# Mutating a minibinder against a DUF4279 domain-containing protein

The target is a DUF4279 domain-containing protein from Pseudomonadota.

Target sequence: MGIAEHSVVSFRIFGDGLVPSEVTSILGCEPTHSCAKGDIRVGPKTGNKYVEKTGLWSLAAEDRRPEDIPAQILEILGKFPEDPAVWAILRSRYTMDFFCGVFMGSSNDGLEFSPEVLGALSSRGISLSLDIYDPSED

Starting binder sequence: VEIKIFRYPARLVAEAITDEYIVVLFRLDNVDDDDFRDYDSRVKYLILVFNKKTGKLTIFISNSPSLLFQ

Folding the sequences together gives this model.
């Protein structure tokens, strides 16, 4: 059982009424990317216009080689308030997840999440989303 | 914690619940493969092992069904 070749992790907040500057103020941290519902985005390769279907606030961790998703989660959470009242407000307004891209290094790889990490996600109402790429998709 | 797996639909294959562990096996199929008659190609297996005593979650990811026989 091997360890995945690398991982990418982003924290994401979704909401139709999401105002990026308001979320930034609440969290005390600038996003990597953000948009409001209805924003117009132009595809860089096609020039096609896309209307954002919902608001988004996201923050990426530093990539890890080899995989270390738990460290990436803790890196991001460490930038935010720990106050439960802040998280109660956020989960009442928004959907939140950690997006985790797992790039397998072999045909058999494992991930491990401590009770501390799982508890941190659960208490904040943050879900864990995995997107798994086999080695042929590098 | 809610866990979502993208790119592949996940089908529950098996589960076992003991006093110490919750073990769940999922099969992930590549829905973009038109000719899916060989289950060993583009198929992934996930074994989720939750330790009820410690609260630790381990996820094993395999392209091979041999993980199922260990």
């Amino acid at each position: 059982m091997g360890i995945a070749e690398h991982s990418v992790v982003s924290f994401r907040i979704f909401g139709d009424g999401l105002v990026p500057s308001e979320v930034t103020s609440i969290l005390g941290c600038e996003p990597t990317h953000s948009c409001a519902k209805g924003d117009i985005r132009v595809g860089p390769k096609t020039g096609n216009k896309y209307v954002e279907k919902t608001g988004l606030w996201s923050l990426a961790a530093e990539d890890r080689r080899p995989e270390d998703i738990p460290a990436q989660i803790l890196e991001i959470l460490g930038k935010f308030p720990e106050d439960p009242a802040v998280w109660a407000i956020l989960r009442s307004r928004y959907t939140m997840d950690f997006f985790c891209g797992v790039f397998m290094g072999s045909s058999n790889d494992g991930l491990e999440f401590s009770p501390e990490v799982l508890g941190a996600l659960s208490s904040r109402g943050i879900s864990l989303s995995l997107d798994i790429y086999d080695p042929s998709e590098d | 914690v809610e866990i979502k797996i993208f790119r592949y639909p996940a089908r529950l294959v098996a589960e076992a619940i003991t006093d110490e562990y919750i073990v769940v096996l999922f099969r992930l199929d590549n829905v973009d493969d038109d000719d899916f008659r060989d289950y060993d190609s583009r198929v992934k297996y996930l074994i989720l092992v939750f330790n009820k005593k410690t609260g630790k979650l381990t996820i094993f990811i395999s392209n091979s069904p041999s993980l199922l026989f260990q």

All structures and binding outcomes here are computed rather than measured.

## The edges of the paired strands

Is mutating the binder's lysine 44 to leucine and lysine 56 to methionine likely to hurt the interaction?

Result: No, predicted binding stays about the same, and the starting design is kept. Lys44 and Lys56 form salt bridges with the target's Asp134 and Glu112, and both bridges disappear. Leu44 still rests against target Ile132, while Met56 finds target Pro115. Exposed salt bridges compete with water, which may explain why these seem dispensable here.

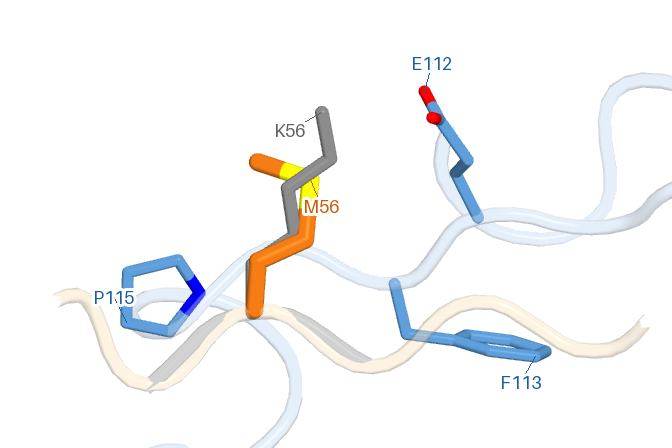
Lysine 56 to methionine, with the old side chain gray, the new one orange, and target Glu112, Phe113 and Pro115 blue. Dashes in these pictures mark polar contacts in a single prediction; only those that persist from model to model count as bonds in the text.

What verdict would you give valine 1 to methionine with asparagine 63 to threonine?

Result: Favourable; predicted binding goes up, and this becomes the best design so far. Binder Met1 keeps valine's contacts with target Leu121 and Ser122 and also reaches Leu118. Thr63 retains the backbone hydrogen bond to target Ser107 and now leans on Met104. Either added nonpolar contact could account for the gain, despite some lost packing on target Ser129 and Tyr133.

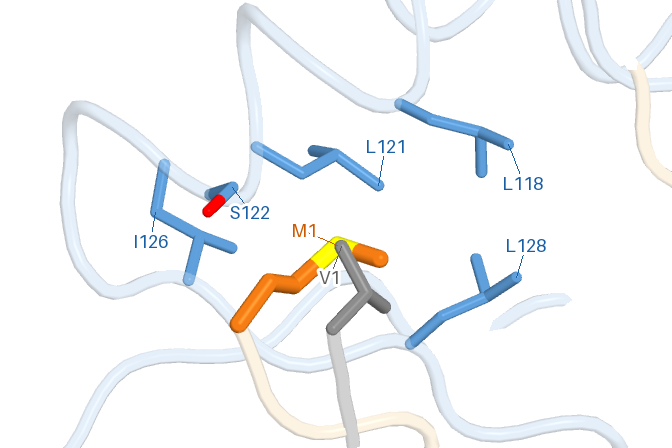
Valine 1 to methionine, beside target Leu118, Leu121 and Ser122.

Would leucine 46 to phenylalanine, lysine 56 to valine, leucine 57 to valine and phenylalanine 60 to lysine make this binder worse or better?

Result: Far worse, by prediction. The candidate cannot be placed reliably on the target, so its contacts are unknown. Previously, Leu46 touched target Ile132, Leu57 touched Phe113 and Leu118, and Phe60 touched the target's own Met1. Changing size or charge at all these hydrophobic contacts plausibly spoils the fit.

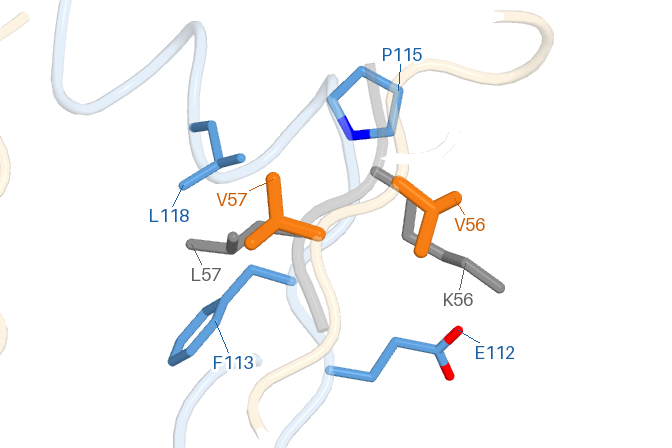
Leucine 57 and lysine 56 to valine, near target Glu112, Phe113 and Leu118.

Is the candidate with leucine 57 to isoleucine and isoleucine 59 to valine an upgrade or a downgrade?

Result: A predicted downgrade. Both positions keep their backbone hydrogen bonds, and Val59 adds packing against target Leu111, but Ile57 no longer packs against target Phe113. Among shifts elsewhere, binder Arg7 loses its salt bridge to Asp131 and binder Arg42 gains one to Asp134. Side-chain shape may matter here even when hydrophobic character is conserved.

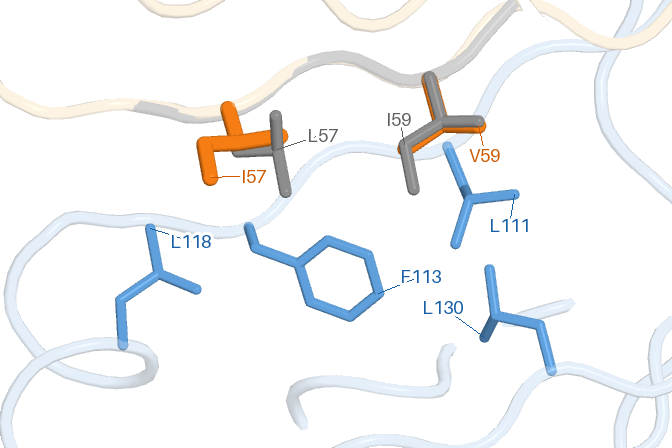
Isoleucine 59 to valine and leucine 57 to isoleucine, near target Leu111, Phe113 and Leu118.

## The binder's amino terminus and first strand

Should we expect harm from methionine 1 to valine, lysine 44 to isoleucine, threonine 63 to lysine and leucine 67 to glutamate?

Result: Yes, modelled binding weakens. Val1 only grazes the target helix carrying Leu118, and Glu67 largely lets go of target Asn108. The salt bridge to target Asp134 passes from position 44 to Lys63, while binder Arg7 loses its bridge to Asp131. The replacement charge pair apparently cannot offset the losses.

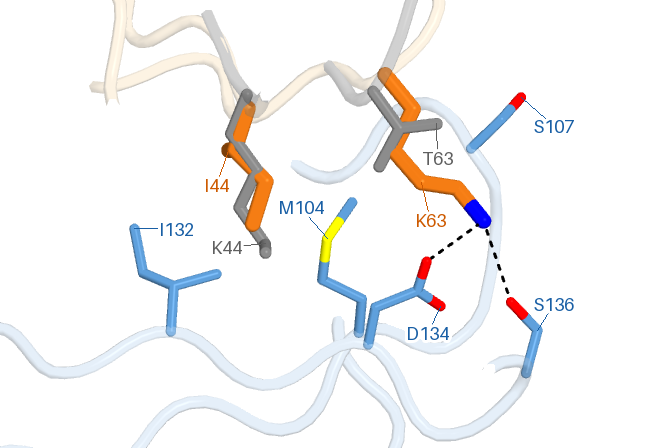
Threonine 63 to lysine and lysine 44 to isoleucine, near target Ser107, Ile132 and Asp134.

How would you judge methionine 1 to lysine with isoleucine 59 to alanine?

Result: Very unfavourable; predicted binding drops sharply. No dependable model of the complex emerges. Lysine puts a charge where binder Met1 lay against target Leu118 and Leu121, and alanine removes most of the side chain that met target Phe113. Either could undermine a hydrophobic patch.

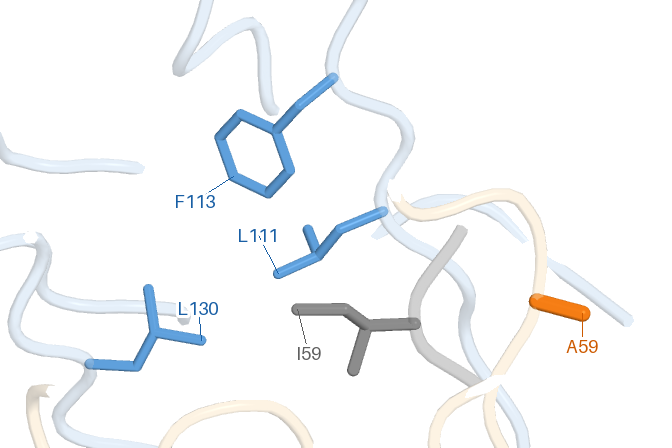
Isoleucine 59 to alanine, laid onto the earlier design's pose, near target Leu111, Phe113 and Leu130.

Suppose we mutate lysine 4 to arginine and lysine 44 to leucine: is binding worse or better?

Result: Neither, according to the prediction, so neither mutation is kept. Arg4 preserves the backbone hydrogen bonds to target Leu128 and Leu130, and its packing moves from Ser127 to Ser129. Leu44 again keeps target Ile132 and gives up the Asp134 bridge. New packing elsewhere, including binder Arg7 on Tyr133, may balance what is lost.

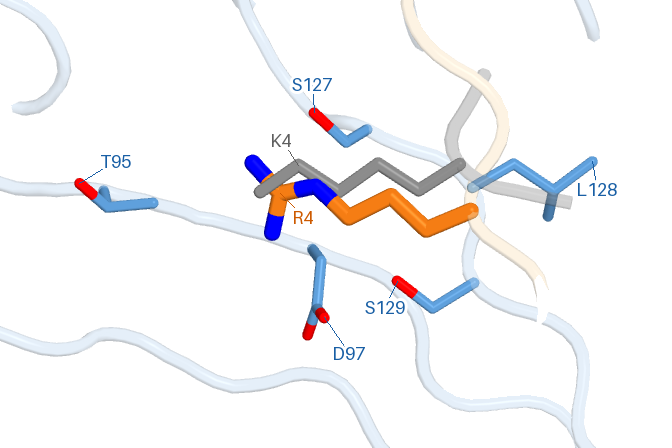
Lysine 4 to arginine, near target Ser127, Leu128 and Ser129.

Does methionine 1 to valine with lysine 4 to arginine amount to an upgrade or a downgrade?

Result: A downgrade in computed binding. Val1 holds target Leu121 but loses Leu118 and Ser122, while Arg4 keeps the backbone bonds without packing on target Ser127. Since Arg4 was tolerated in the previous candidate, the shorter reach of valine is the likelier cause, though it is not tested alone.

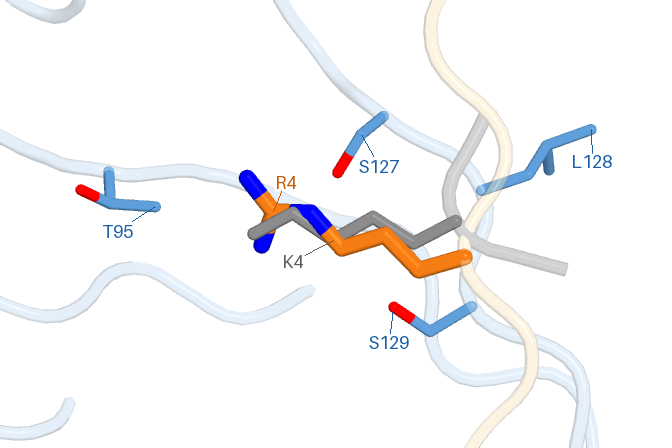
Lysine 4 to arginine, near target Thr95, Ser127 and Ser129.

Are phenylalanine 6 to valine and lysine 56 to methionine likely to hurt the interaction?

Result: No, they are predicted to help, and both enter the best design so far. Phe6 had only brushed target Leu130, whereas Val6 forms a backbone hydrogen bond with it and nestles among Phe99, Ser129, Leu130 and Asp131. Valine favours extended backbones, which may help it lie along the target strand. Met56 also contacts target Ser114 where lysine was scarcely engaged, so the credit cannot be assigned.

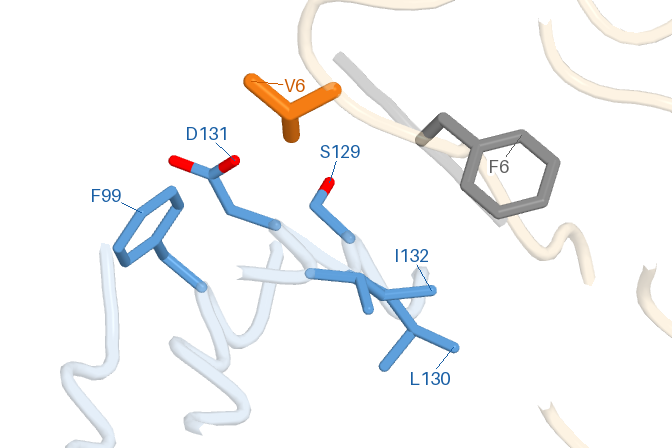
Phenylalanine 6 to valine, near target Phe99, Ser129, Leu130 and Asp131.

## The rim of the interface

What is your verdict on leucine 48 to phenylalanine with threonine 58 to serine?

Result: Neutral; predicted binding is flat, and the best design so far stands. Neither residue at position 48 makes lasting contact with the target, and serine, like threonine, only skims target Leu111 and Glu112. There seems to be little at the interface for these mutations to change.

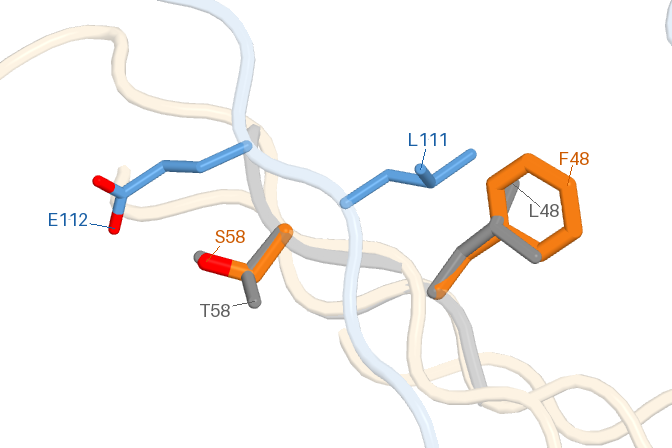
Threonine 58 to serine and leucine 48 to phenylalanine, with target Leu111 and Glu112.

Would arginine 7 to glycine, aspartate 35 to glycine, leucine 48 to phenylalanine and threonine 58 to serine make binding worse or better?

Result: Better in the prediction, and all four are carried forward. Gly7 gives up arginine's salt bridge to target Asp131, hydrogen bond to Ile132 and packing on Tyr133. Position 35 has no stable target contact before or after. Meanwhile, binder Arg42 gains a backbone hydrogen bond to target Asp134 and settles against Asp134 and Pro135. The mutations at 48 and 58 were neutral as a pair, so one or both glycines may allow this rearrangement.

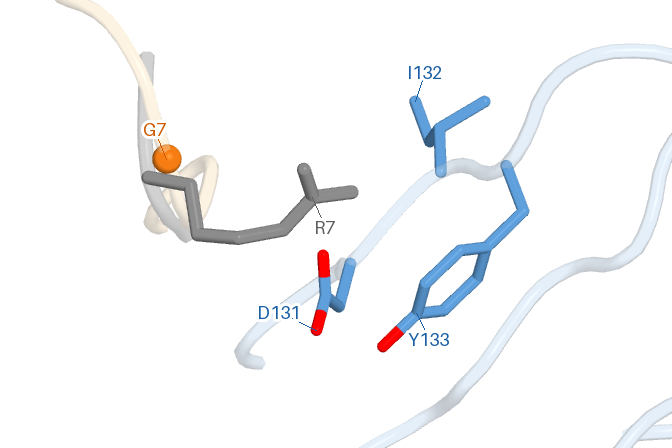
Arginine 7 to glycine, near target Asp131, Ile132 and Tyr133.

## The binder's fourth and fifth strands and their neighbours

Is leucine 57 to arginine with serine 62 to lysine an upgrade or a downgrade?

Result: A large predicted downgrade. The candidate has no trustworthy bound arrangement. Leu57 had sat against target Phe113 and Leu118, a nonpolar setting that probably suits arginine poorly. Lysine may also disrupt the hydrogen bond that the small Ser62 made with target Asn108.

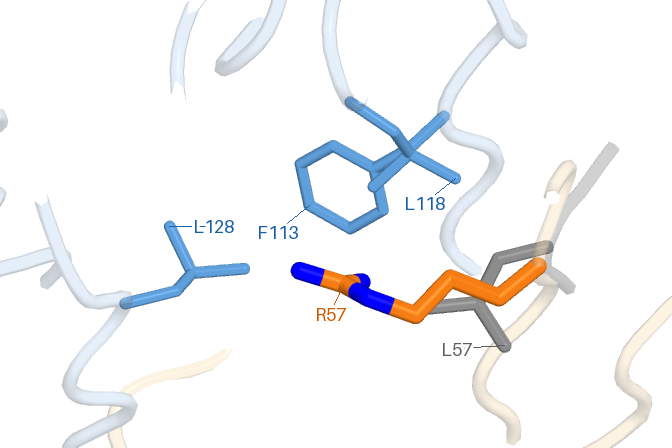
Leucine 57 to arginine, laid onto the earlier design's pose, near target Phe113, Leu118 and Leu128.

Would you expect valine 23 to isoleucine and lysine 44 to leucine to hurt the interaction?

Result: Yes, they are predicted to hurt it. Position 23 has no persistent target contact either way. Leu44 keeps target Ile132 but loses Asp134, and binder Arg42 loses its backbone bond to Asp134 and its contact with Pro135. Leu44 was tolerated before those Arg42 contacts appeared, so lysine may now matter because it helps hold this target loop in place.

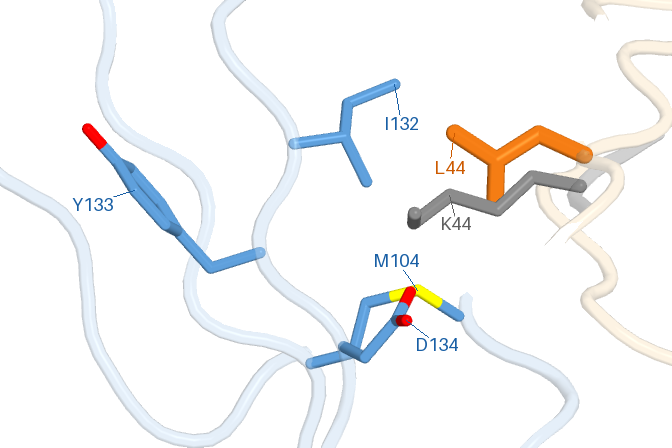
Lysine 44 to leucine, near target Met104, Ile132 and Asp134.

What verdict fits lysine 4 to glutamine, valine 6 to alanine, serine 41 to lysine and lysine 44 to glutamine?

Result: Very unfavourable; computed binding falls steeply. The backbone bonds at positions 4 and 6 survive, but Ala6 and binder Ile3 lose their packing on target Leu130. Gln44 trades the salt bridge to target Asp134 for a hydrogen bond to the Ile132 backbone. Binder Lys41 and Arg42 gain salt bridges to Asp131 and Asp134, which suggests that extra charge pairs are a poor substitute for the lost contacts.

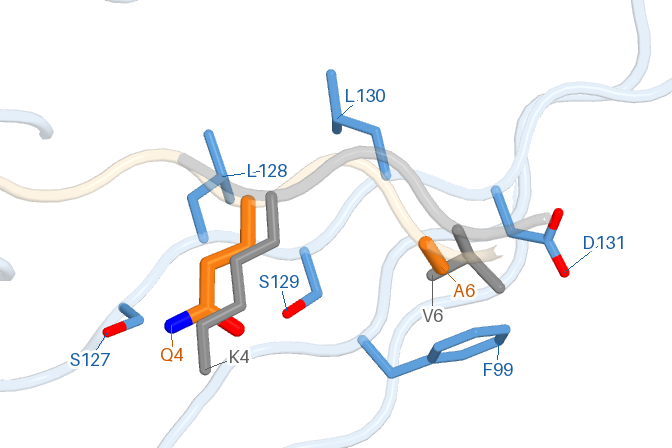
Valine 6 to alanine and lysine 4 to glutamine, near target Leu128, Leu130 and Asp131.

If we mutate lysine 44 to leucine and serine 62 to alanine, does the binder get worse or better?

Result: Worse, as modelled. The bridge to target Asp134 goes, and binder Arg42 again loosens its hold on that loop. Alanine has no hydroxyl, and the hydrogen bond to target Asn108 disappears. New contacts from binder Thr63 and Leu67 to Ser107 do not appear to compensate.

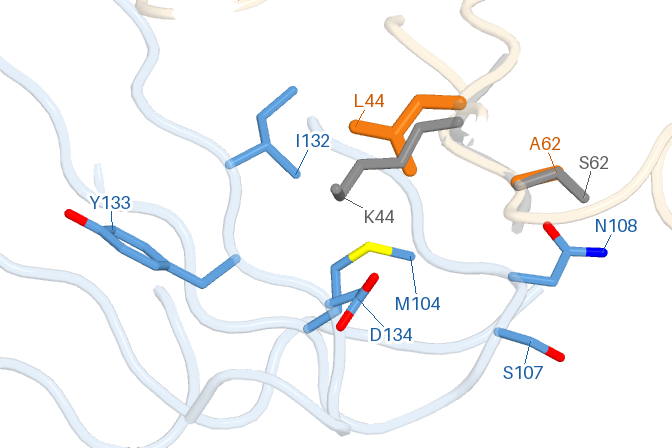
Lysine 44 to leucine and serine 62 to alanine, near target Asn108, Ile132 and Asp134.

Would you call lysine 44 to leucine with leucine 46 to isoleucine an upgrade or a downgrade?

Result: A downgrade in expected binding. The same Lys44 and Arg42 contacts with the target loop vanish, and Ile46 hardly reaches target Ile132, where leucine had packed. The recurring losses point toward position 44, although the altered branching at 46 may add to the cost.

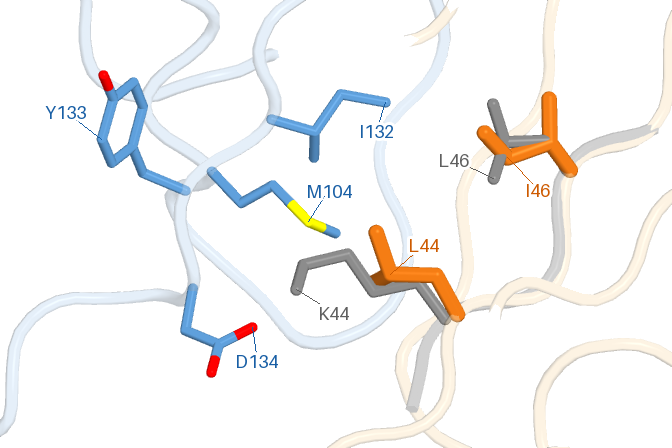
Lysine 44 to leucine and leucine 46 to isoleucine, near target Ile132 and Asp134.

Is glycine 55 to phenylalanine with phenylalanine 60 to tryptophan likely to hurt the interaction?

Result: Yes, predicted binding declines. Phe55 rests on target Pro115, which glycine only brushed, and binder Met56 gains contact there too. Trp60 meets the target's Met1 as phenylalanine did. These contacts do not explain the decline.

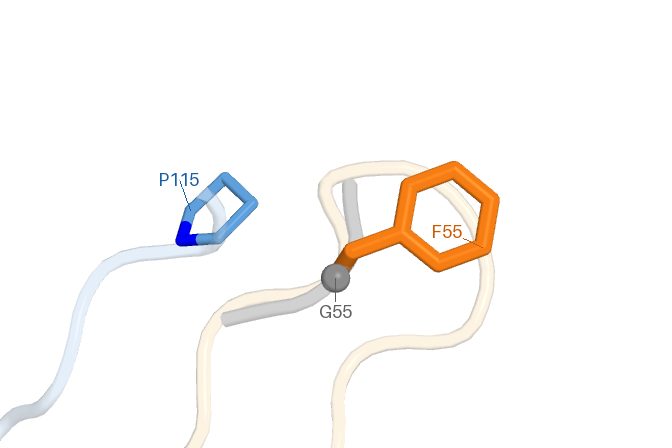
Glycine 55 to phenylalanine, beside target Pro115.

## The whole interface

The overall best design is the candidate that introduces Gly7 and Gly35 along with Phe48 and Ser58, inheriting Met1, Thr63, Val6 and Met56. It is predicted to bind far better than the start, with a confidently modelled interface.

Final binder sequence: MEIKIVGYPARLVAEAITDEYIVVLFRLDNVDDDGFRDYDSRVKYLIFVFNKKTGMLSIFISTSPSLLFQ

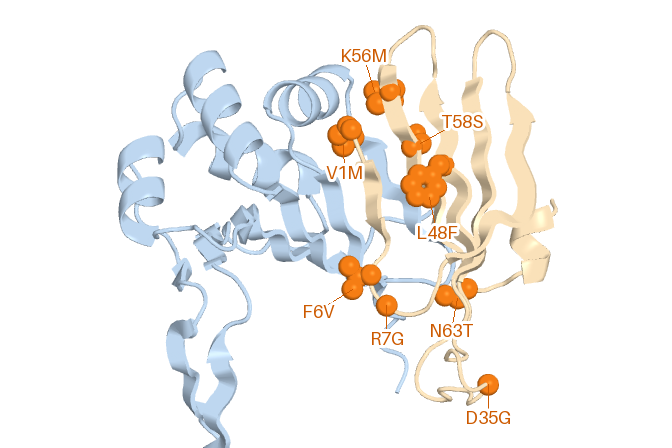
The final complex, with the target pale blue, the binder pale orange and side chains that differ from the start as orange spheres.

What does this target want from a binder? The predictions favour backbone pairing along its strands: binder Glu2, Lys4 and Val6 bond to target Leu128 and Leu130, while binder Leu57, Ile59, Ile61 and Thr63 bond to target Phe113, Leu111, Asp109 and Ser107.

Around that framework, they favour well-fitted hydrophobic side chains. These include a long methionine at position 1 against the target helix, Ile3, Ile5 and a compact Val6 on target Leu130, Leu57 and Ile59 on target Phe113, and Leu46 and Ile61 on target Ile132. The preferred polar partners are a small hydrogen-bonding residue at 62 for target Asn108 and, once binder Arg42 engages the loop, a lysine at 44 for target Asp134.

Because mutations come in groups, the warnings are inferences. The predictions disfavour charges at binder positions 1, 57 and 60, valine at 1, alanine at 6, smaller side chains at 59, replacements for leucine at 46 or 57, and added bulk at 55 and 60 together. They also suggest that a new salt bridge is seldom worth the loss of close hydrophobic packing.